# Tuning a nanobody against a DUF1249 protein

The target is a DUF1249 domain-containing protein from Gammaproteobacteria. The site combines a helical face, bearing aromatic and lysine side chains, with strands and loops that offer hydrophobic patches and a few polar groups.

Target sequence: MSHTIQRRHIHDLRRLHEVNYQLVMQLIPDMLNMGDAAVSRVREGDDLHLQIIERSPYTTALSLTHHFQAGSIRLPVPDLWLRVYHDVCVAEAIAQLDGNSPAHARAYDWHEGLDTDIKRKLNIFTEKWLRHCLQQGHSFHS

Starting nanobody: DVQLVESGGGLVQPGGSLRLSCAASESDISFYYMAWYRQGPGEQRELVAVIMRNNSTVYADSVKGRFTISRDNAKNMVYLLMSNLRPEDTAVYYCNRLLFDPWGQGTQVTVSS

Folding the sequences together gives this model.
Amino acid sequence: MSHTIQRRHIHDLRRLHEVNYQLVMQLIPDMLNMGDAAVSRVREGDDLHLQIIERSPYTTALSLTHHFQAGSIRLPVPDLWLRVYHDVCVAEAIAQLDGNSPAHARAYDWHEGLDTDIKRKLNIFTEKWLRHCLQQGHSFHS
Amino acid sequence: DVQLVESGGGLVQPGGSLRLSCAASESDISFYYMAWYRQGPGEQRELVAVIMRNNSTVYADSVKGRFTISRDNAKNMVYLLMSNLRPEDTAVYYCNRLLFDPWGQGTQVTVSS
């Protein structure tokens, strides 16, 4: 019983990373062959900004920033840093920056990202947000 | 998933104050942007306030200086302290995770002499 309760309260992080990979590759189908910056604009939604931060033989690091606005409120959020591992088909969100300096926040979040529960919760949020972006019609096509 | 229940509304005189509460059914609101919206009679729903993960806050121009959004992640609560209330603040107030949730029942605020 206690093992079942723990499994019910713990989201499978590996499966979550596999789902997020599928979602991010739907959103950015030409990730490996595109430039380092792009904007996705949709008719009824806020712009989504992509920056490729780092390219390695099997890994891509990128940021996605939603330029949210509603009425007089304007926010560059969510602002997420993702790492995509092409060789094993997983993607993980490693930081939620919300307009803070990416360089300093990224380094700090790396050390604090050892907490598995925090990583799990961030990646659950990321799945919901990626699905939202896709439902709004966002895509980065080169 | 998350259920959000608004409370604390009521009838108040112009210039008065109210504190609205929003209770979440799950303990995981800390990674979300939490927001208050309102909808007046015959009007479109409008975003009033947002609180971010780091507790920074943003407000609609119509309520700046009068309303304060806050949250208590340990209790899964979001609050809206409304001061110097005006008749045009009369509306049903809704709590929501920014971008994601279906609307709850809301809580009615009526500002009238």

Numbering runs sequentially along each chain rather than following an antibody scheme. All structures and outcomes here are computed, with no laboratory measurement behind them.

At the start, the nanobody's CDR1 reaches the target's Lys121 and Phe125, CDR2 covers its Ile73 and Leu75, and CDR3 lies against its Phe68 and the helix. Each step changes the incumbent, the best nanobody so far.

## Step 1: M52K, R53T, D101E

In CDR2, Met52 packs on the target's Leu75, and Arg53 grazes its Gln96 and Asp98. Asp101 in CDR3 has no steady contact. The variant is predicted to bind more tightly and becomes the incumbent.

Lys52 keeps Leu75 and reaches Asp98, to which Thr53 now donates a hydrogen bond. Glu101 stays clear of the target. A better polar match around Asp98 may explain the gain, though no single change can be credited.

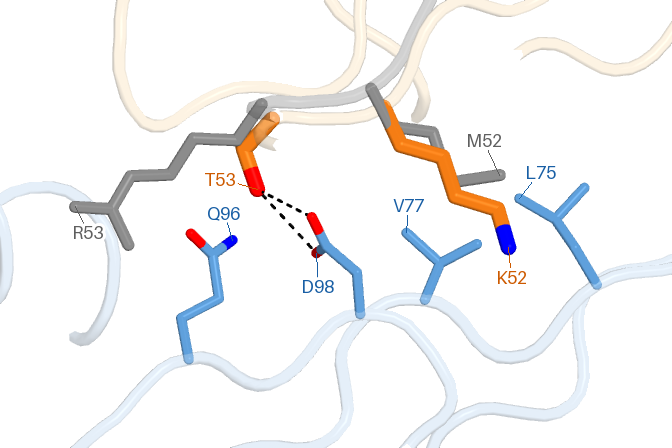
M52K and R53T near the target's Leu75, Val77, Gln96 and Asp98, with old side chains gray, new ones orange and target residues blue. Only one of the repeated predictions is pictured each time, with dashes for its possible hydrogen bonds; some don't hold up in repeat predictions, and the text doesn't count them.

## Step 2: Y59A, L98E

Tyr59 in CDR2 brushes the target's Ile73, while Leu98 in CDR3 rests on its Phe68 and Val77. Predicted binding is about the same, so the incumbent stays.

The pose shifts. Glu98 packs on the target's Val77, Pro78 and Phe125 and hydrogen-bonds to Gln96, but the nanobody's Asp28 and Phe31 let go of Lys121. Gains and losses seem to cancel.

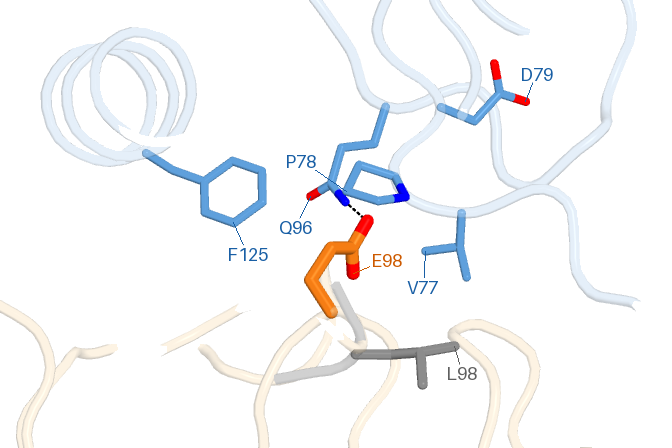
L98E among the target's Val77, Pro78, Gln96 and Phe125, with the old binder laid onto the new pose.

## Step 3: N54R, Y59V, F100W

Asn54 in CDR2 makes a backbone hydrogen bond to the target's Asp98, and Tyr59 is peripheral. Phe100 in CDR3 packs on the target's Phe125, Lys128 and Trp129. The prediction comes out level, and nothing is kept.

Arg54 adds a salt bridge to Asp98 and a hydrogen bond to the Gln96 backbone. Trp100 lies on Trp129 and His132 but leaves Phe125 and Lys128, which may offset those additions.

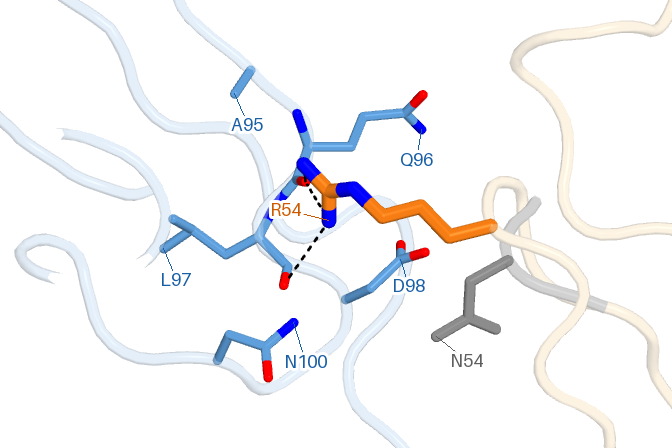
N54R beside the target's Gln96, Asp98 and Asn100.

## Step 4: N54G, V58I, F100E

Asn54 meets the target's Asp98, Val58 in CDR2 touches its Ile73, and Phe100 sits against the helix. This variant is predicted to bind far more weakly and is dropped.

No reliable pose emerges. F100E is the chief suspect, since it would put a carboxylate where a ring lay against the target's Phe125 and Trp129.

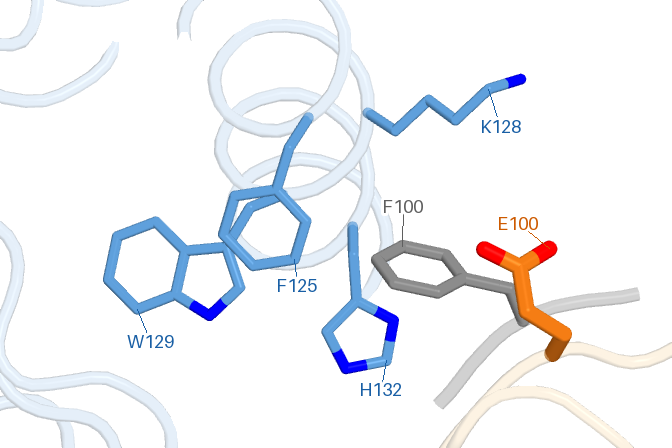
F100E near the target's Phe125, Lys128, Trp129 and His132, with the variant laid onto the earlier pose.

## Step 5: F31K, Y33F, L98N

In CDR1, Phe31 packs on the target's Ile118, Lys121, Leu122 and Phe125, while Tyr33 covers Leu75 and Val77 and hydrogen-bonds to Asp98. The nanobody's Leu98 touches Phe68 and Val77. The modelled interaction gets much weaker, leaving the incumbent in place.

The variant has no dependable placement. Lys31 would bring positive charge into a hydrophobic patch beside the target's Lys121, a plausible cause, although the other changes may contribute.

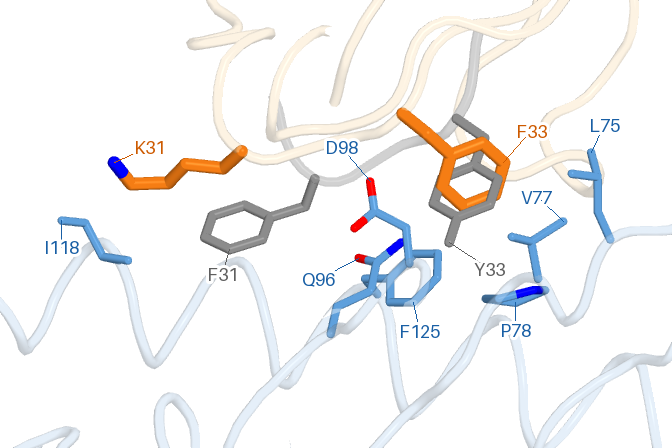
Y33F and F31K with the target's Leu75, Val77, Asp98, Ile118 and Phe125.

## Step 6: Y32S, Y33F, K52H

Tyr32 in CDR1 leans on the target's Phe125 and Lys128. Tyr33 and Lys52 both touch its Leu75 and Asp98. The trio comes out far behind in the prediction and is discarded.

Ser32 makes no lasting contact, Phe33 lacks the hydroxyl that bonded to Asp98, and His52 only skims the surface. Thinning both the helix contact and the grip on Asp98 probably accounts for the drop.

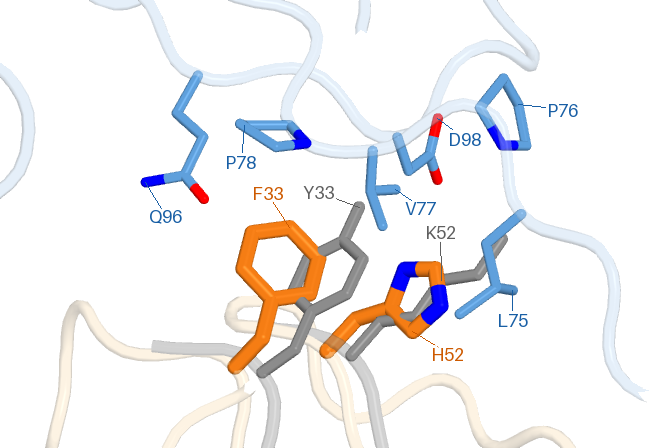
Y33F and K52H by the target's Leu75, Val77, Pro78, Gln96 and Asp98.

## Step 7: F31H, L98T

Phe31 occupies the patch around the target's Ile118 and Leu122, and Leu98 lies on its Phe68 and Val77. The pair is predicted to diminish binding sharply and is not kept.

The pose is too uncertain to read. Since the nanobody's position 98 accepted glutamate in step 2, suspicion leans toward His31, whose polar ring may suit that patch poorly.

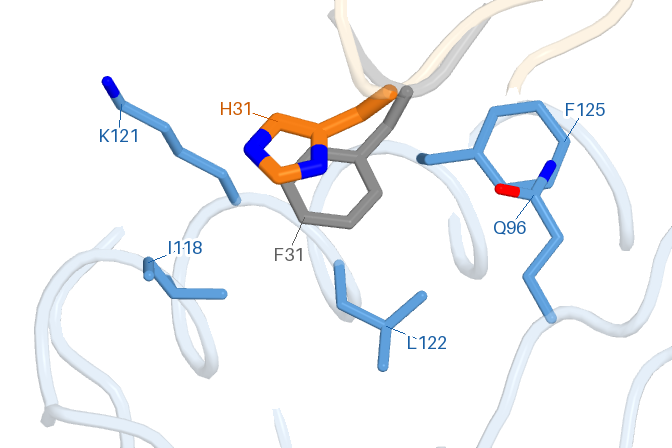
F31H near the target's Ile118, Lys121, Leu122 and Phe125, with the variant laid onto the earlier pose.

## Step 8: F31V, Y33R, L99Y

Phe31 packs on the helix, Tyr33 spans the target's Leu75, Val77 and Asp98, and Leu99 in CDR3 touches its Phe68 and His132. Binding is predicted to be much weaker, so the incumbent holds.

Arg33 forms salt bridges with the target's Asp79 and Asp98, and Tyr99 hydrogen-bonds to its Asp46. Yet Val31 reaches only Ile118, and the nanobody's Asp28 loses its salt bridge to Lys121. New polar bonds, which must compete with water, apparently fail to repay these losses.

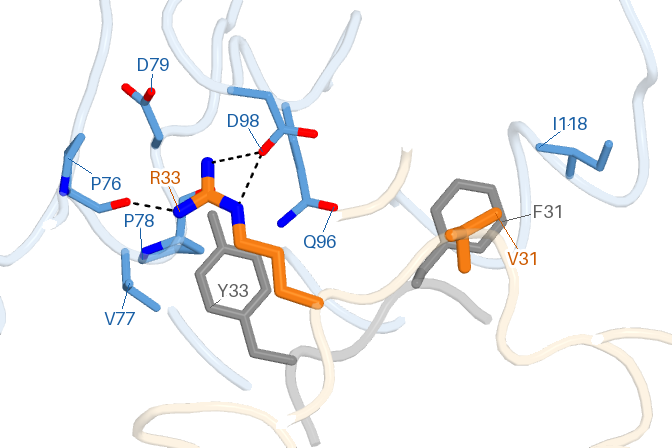
Y33R and F31V with the target's Pro76, Asp79, Asp98 and Ile118.

## Step 9: T53R, N54D

Thr53 and Asn54 each hydrogen-bond to the target's Asp98. The modelled interaction is essentially unchanged, and the incumbent remains.

Arg53 bonds to the backbone of the target's Gln96, while Asp54 sits near the like-charged Asp98. The arginine may offset that repulsion, or this edge may simply be forgiving.

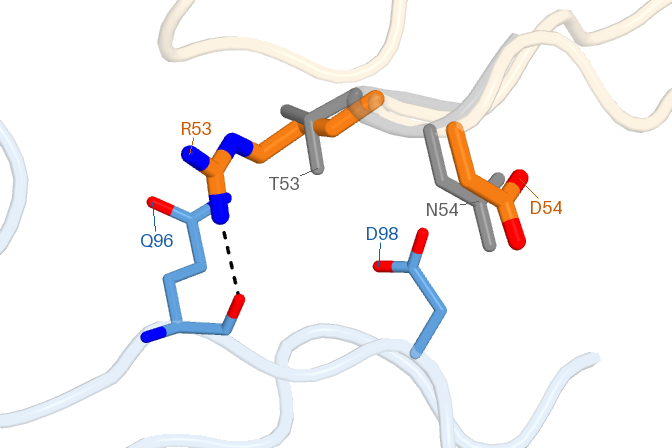
T53R and N54D next to the target's Gln96 and Asp98.

## Step 10: F31M, N54G

Phe31 packs on the target's Ile118, Lys121, Leu122 and Phe125, and Asn54 rests on its Asp98. These changes are predicted to boost binding, and both carry forward.

Met31 keeps all those helix partners, and Gly54 retains the backbone hydrogen bond to Asp98. The contacts do not explain the gain, but they suggest that position 31 needs hydrophobic reach rather than a ring.

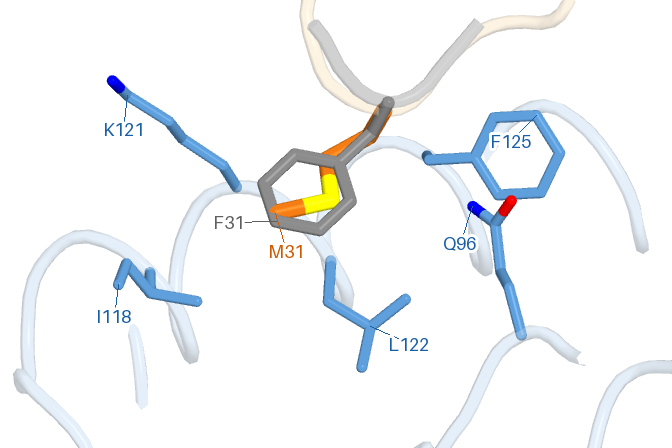
F31M against the target's Ile118, Lys121, Leu122 and Phe125.

## Step 11: Y33W, S56G, V58I

Tyr33 now lies on the target's Leu75, Val77 and Pro78. In CDR2, Ser56 grazes its Asp98 and Val58 touches its Ile73. The variant comes out behind in the prediction and is set aside.

Trp33 trades Leu75 for Pro76 and bonds to Gln96, while Ile58 moves to Leu75. The framework's Ala60 loses the target's Ile73, and Asp61 its hydrogen bond to Ser72. The added bulk may nudge the nanobody off this edge.

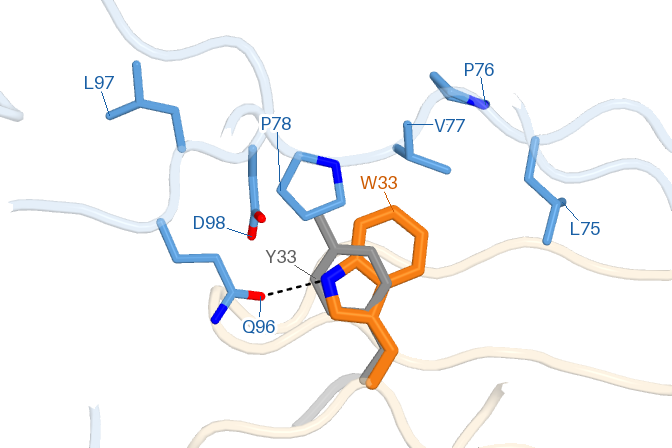
Y33W over the target's Leu75, Pro76, Val77, Pro78 and Gln96.

## Step 12: M31Q, V58I, Y59V

Met31 fills the patch on the helix, Val58 packs on the target's Ile73, and Tyr59 barely reaches it. The modelled interaction gets weaker, and the changes are dropped.

In a shifted pose, Gln31 bonds to the target's His11 and touches Ile124, while the nanobody's Asp28 loses Lys121. Glutamine is about as long as methionine, so polarity may be what draws it out of the patch.

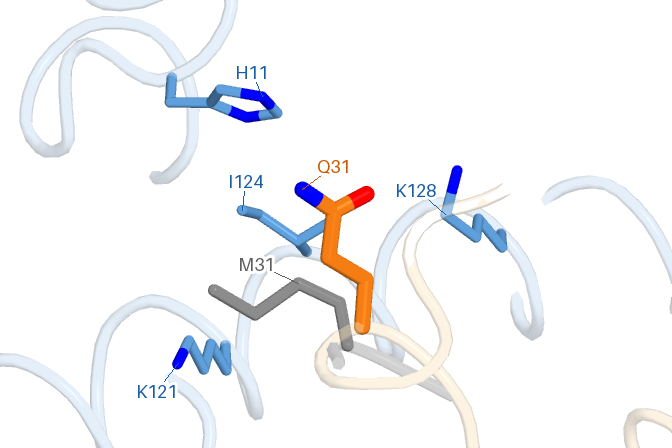
M31Q with the target's His11, Lys121 and Ile124, with the old binder laid onto the new pose.

## Step 13: D28R, S56Y, Y59E

Asp28 in CDR1 forms a salt bridge with the target's Lys121, whereas Ser56 and Tyr59 make only glancing contact. The variant is predicted to bind far more weakly and is rejected.

No convincing pose remains. Arg28 would turn attraction to Lys121 into repulsion, the likeliest cause.

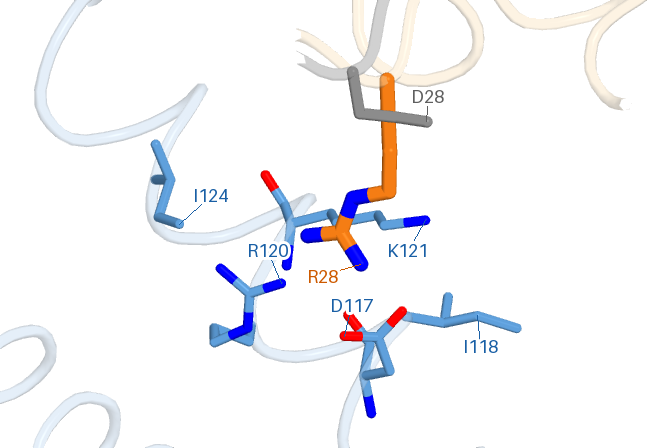
D28R near the target's Asp117, Arg120 and Lys121, with the variant laid onto the earlier pose.

## Step 14: D28K, S30A

Asp28 pairs with the target's Lys121, which Ser30 in CDR1 just brushes. Predicted binding falls steeply, so the incumbent stands.

Again the placement is unreliable. With only a mild change alongside it, this charge reversal strengthens the inference that positive charge at position 28 conflicts with the target's Lys121 and nearby Arg120.

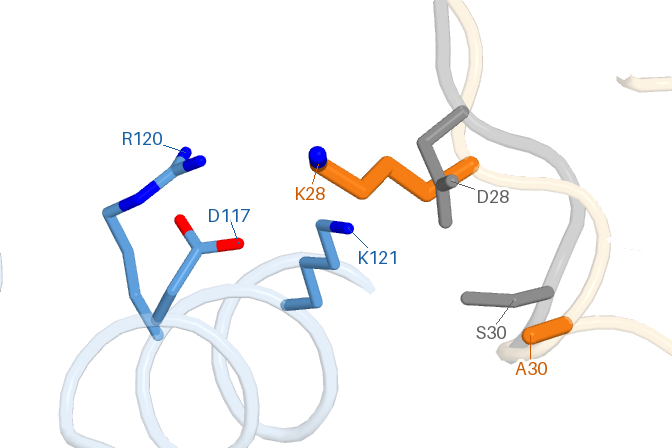
D28K and S30A near the target's Asp117, Arg120 and Lys121, with the variant laid onto the earlier pose.

## Step 15: Y32N, Y33F, N55D

Tyr32 packs on the target's Phe125 and Lys128, and Tyr33 on its Leu75, Val77 and Pro78. Asn55 in CDR2 skims its Asp98. The set is predicted to diminish binding and is not adopted.

Phe33 keeps the same partners, but Asn32 loses Lys128, Met31 leaves Ile118, and Asp55 has no steady contact. A looser hold on the helix is a reasonable explanation.

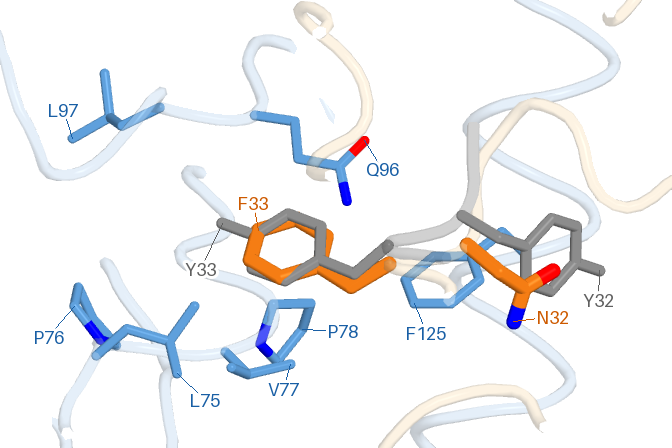
Y33F and Y32N with the target's Leu75, Val77, Pro78 and Phe125.

## Step 16: T53P, G54N, L99W

Thr53 now hydrogen-bonds to the target's Gln96, and the backbone of Gly54 to its Asp98. Leu99 packs on its Phe68, Val77 and His132. This variant comes out ahead in the prediction and becomes the incumbent.

Trp99 keeps those partners and adds the target's His66, Pro78, Phe125 and Trp129, bridging strands and helix. Pro53 packs on Gln96 and Asn54 makes only light contact, so both hydrogen bonds are gone. The broad indole probably drives the gain, though it was not tested alone.

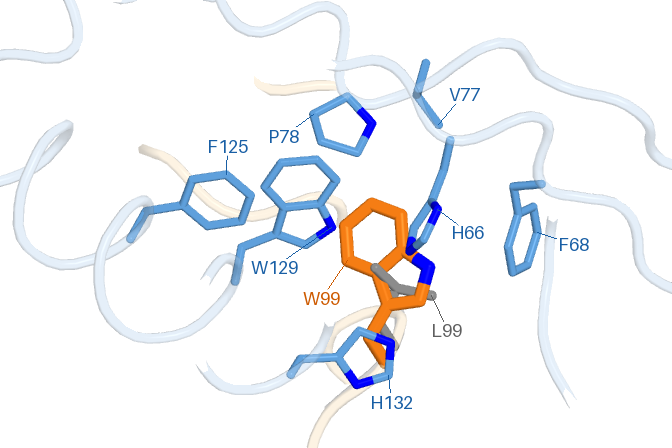
L99W among the target's His66, Phe68, Val77, Pro78, Phe125, Trp129 and His132.

## The resulting design

The best design overall comes from step 16 and differs from the start by F31M, M52K, R53P, L99W and D101E. It is predicted to bind far more tightly than the start, with a confidently modelled interface.

Final nanobody: DVQLVESGGGLVQPGGSLRLSCAASESDISMYYMAWYRQGPGEQRELVAVIKPNNSTVYADSVKGRFTISRDNAKNMVYLLMSNLRPEDTAVYYCNRLWFEPWGQGTQVTVSS

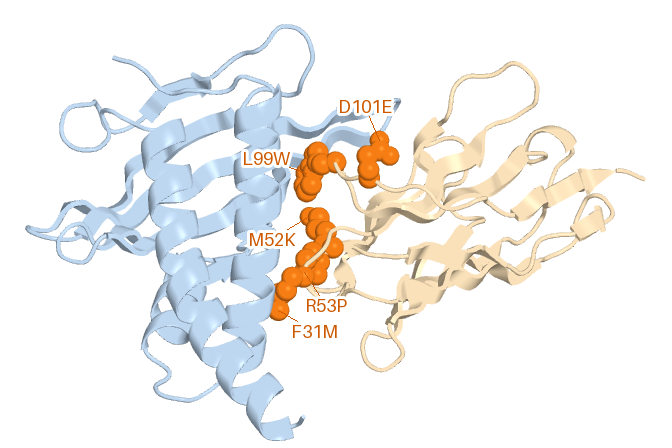
The whole final complex, with the target pale blue, the binder pale orange and side chains that differ from the start as orange spheres.

## What this target wants

The predictions favor hydrophobic coverage of both helix and strands. In the nanobody, that means tryptophan at 99 between the target's Phe68 and Trp129, an aromatic at 100 against the helix, and a long nonpolar side chain at 31, preferably methionine, by Ile118 and Leu122. They also favor tyrosines at 32 and 33, and aspartate at 28 facing the target's Lys121. Framework Leu47, with Val50 and Val58, covers the strands, while positions 53 and 54 accept varied chemistry.

Because changes came in groups, the cautions are inferences: avoid positive charge at 28, polar or short side chains at 31, small ones at 32 and an acid at 100. Extra salt bridges bring no predicted gain when packing against the helix is given up.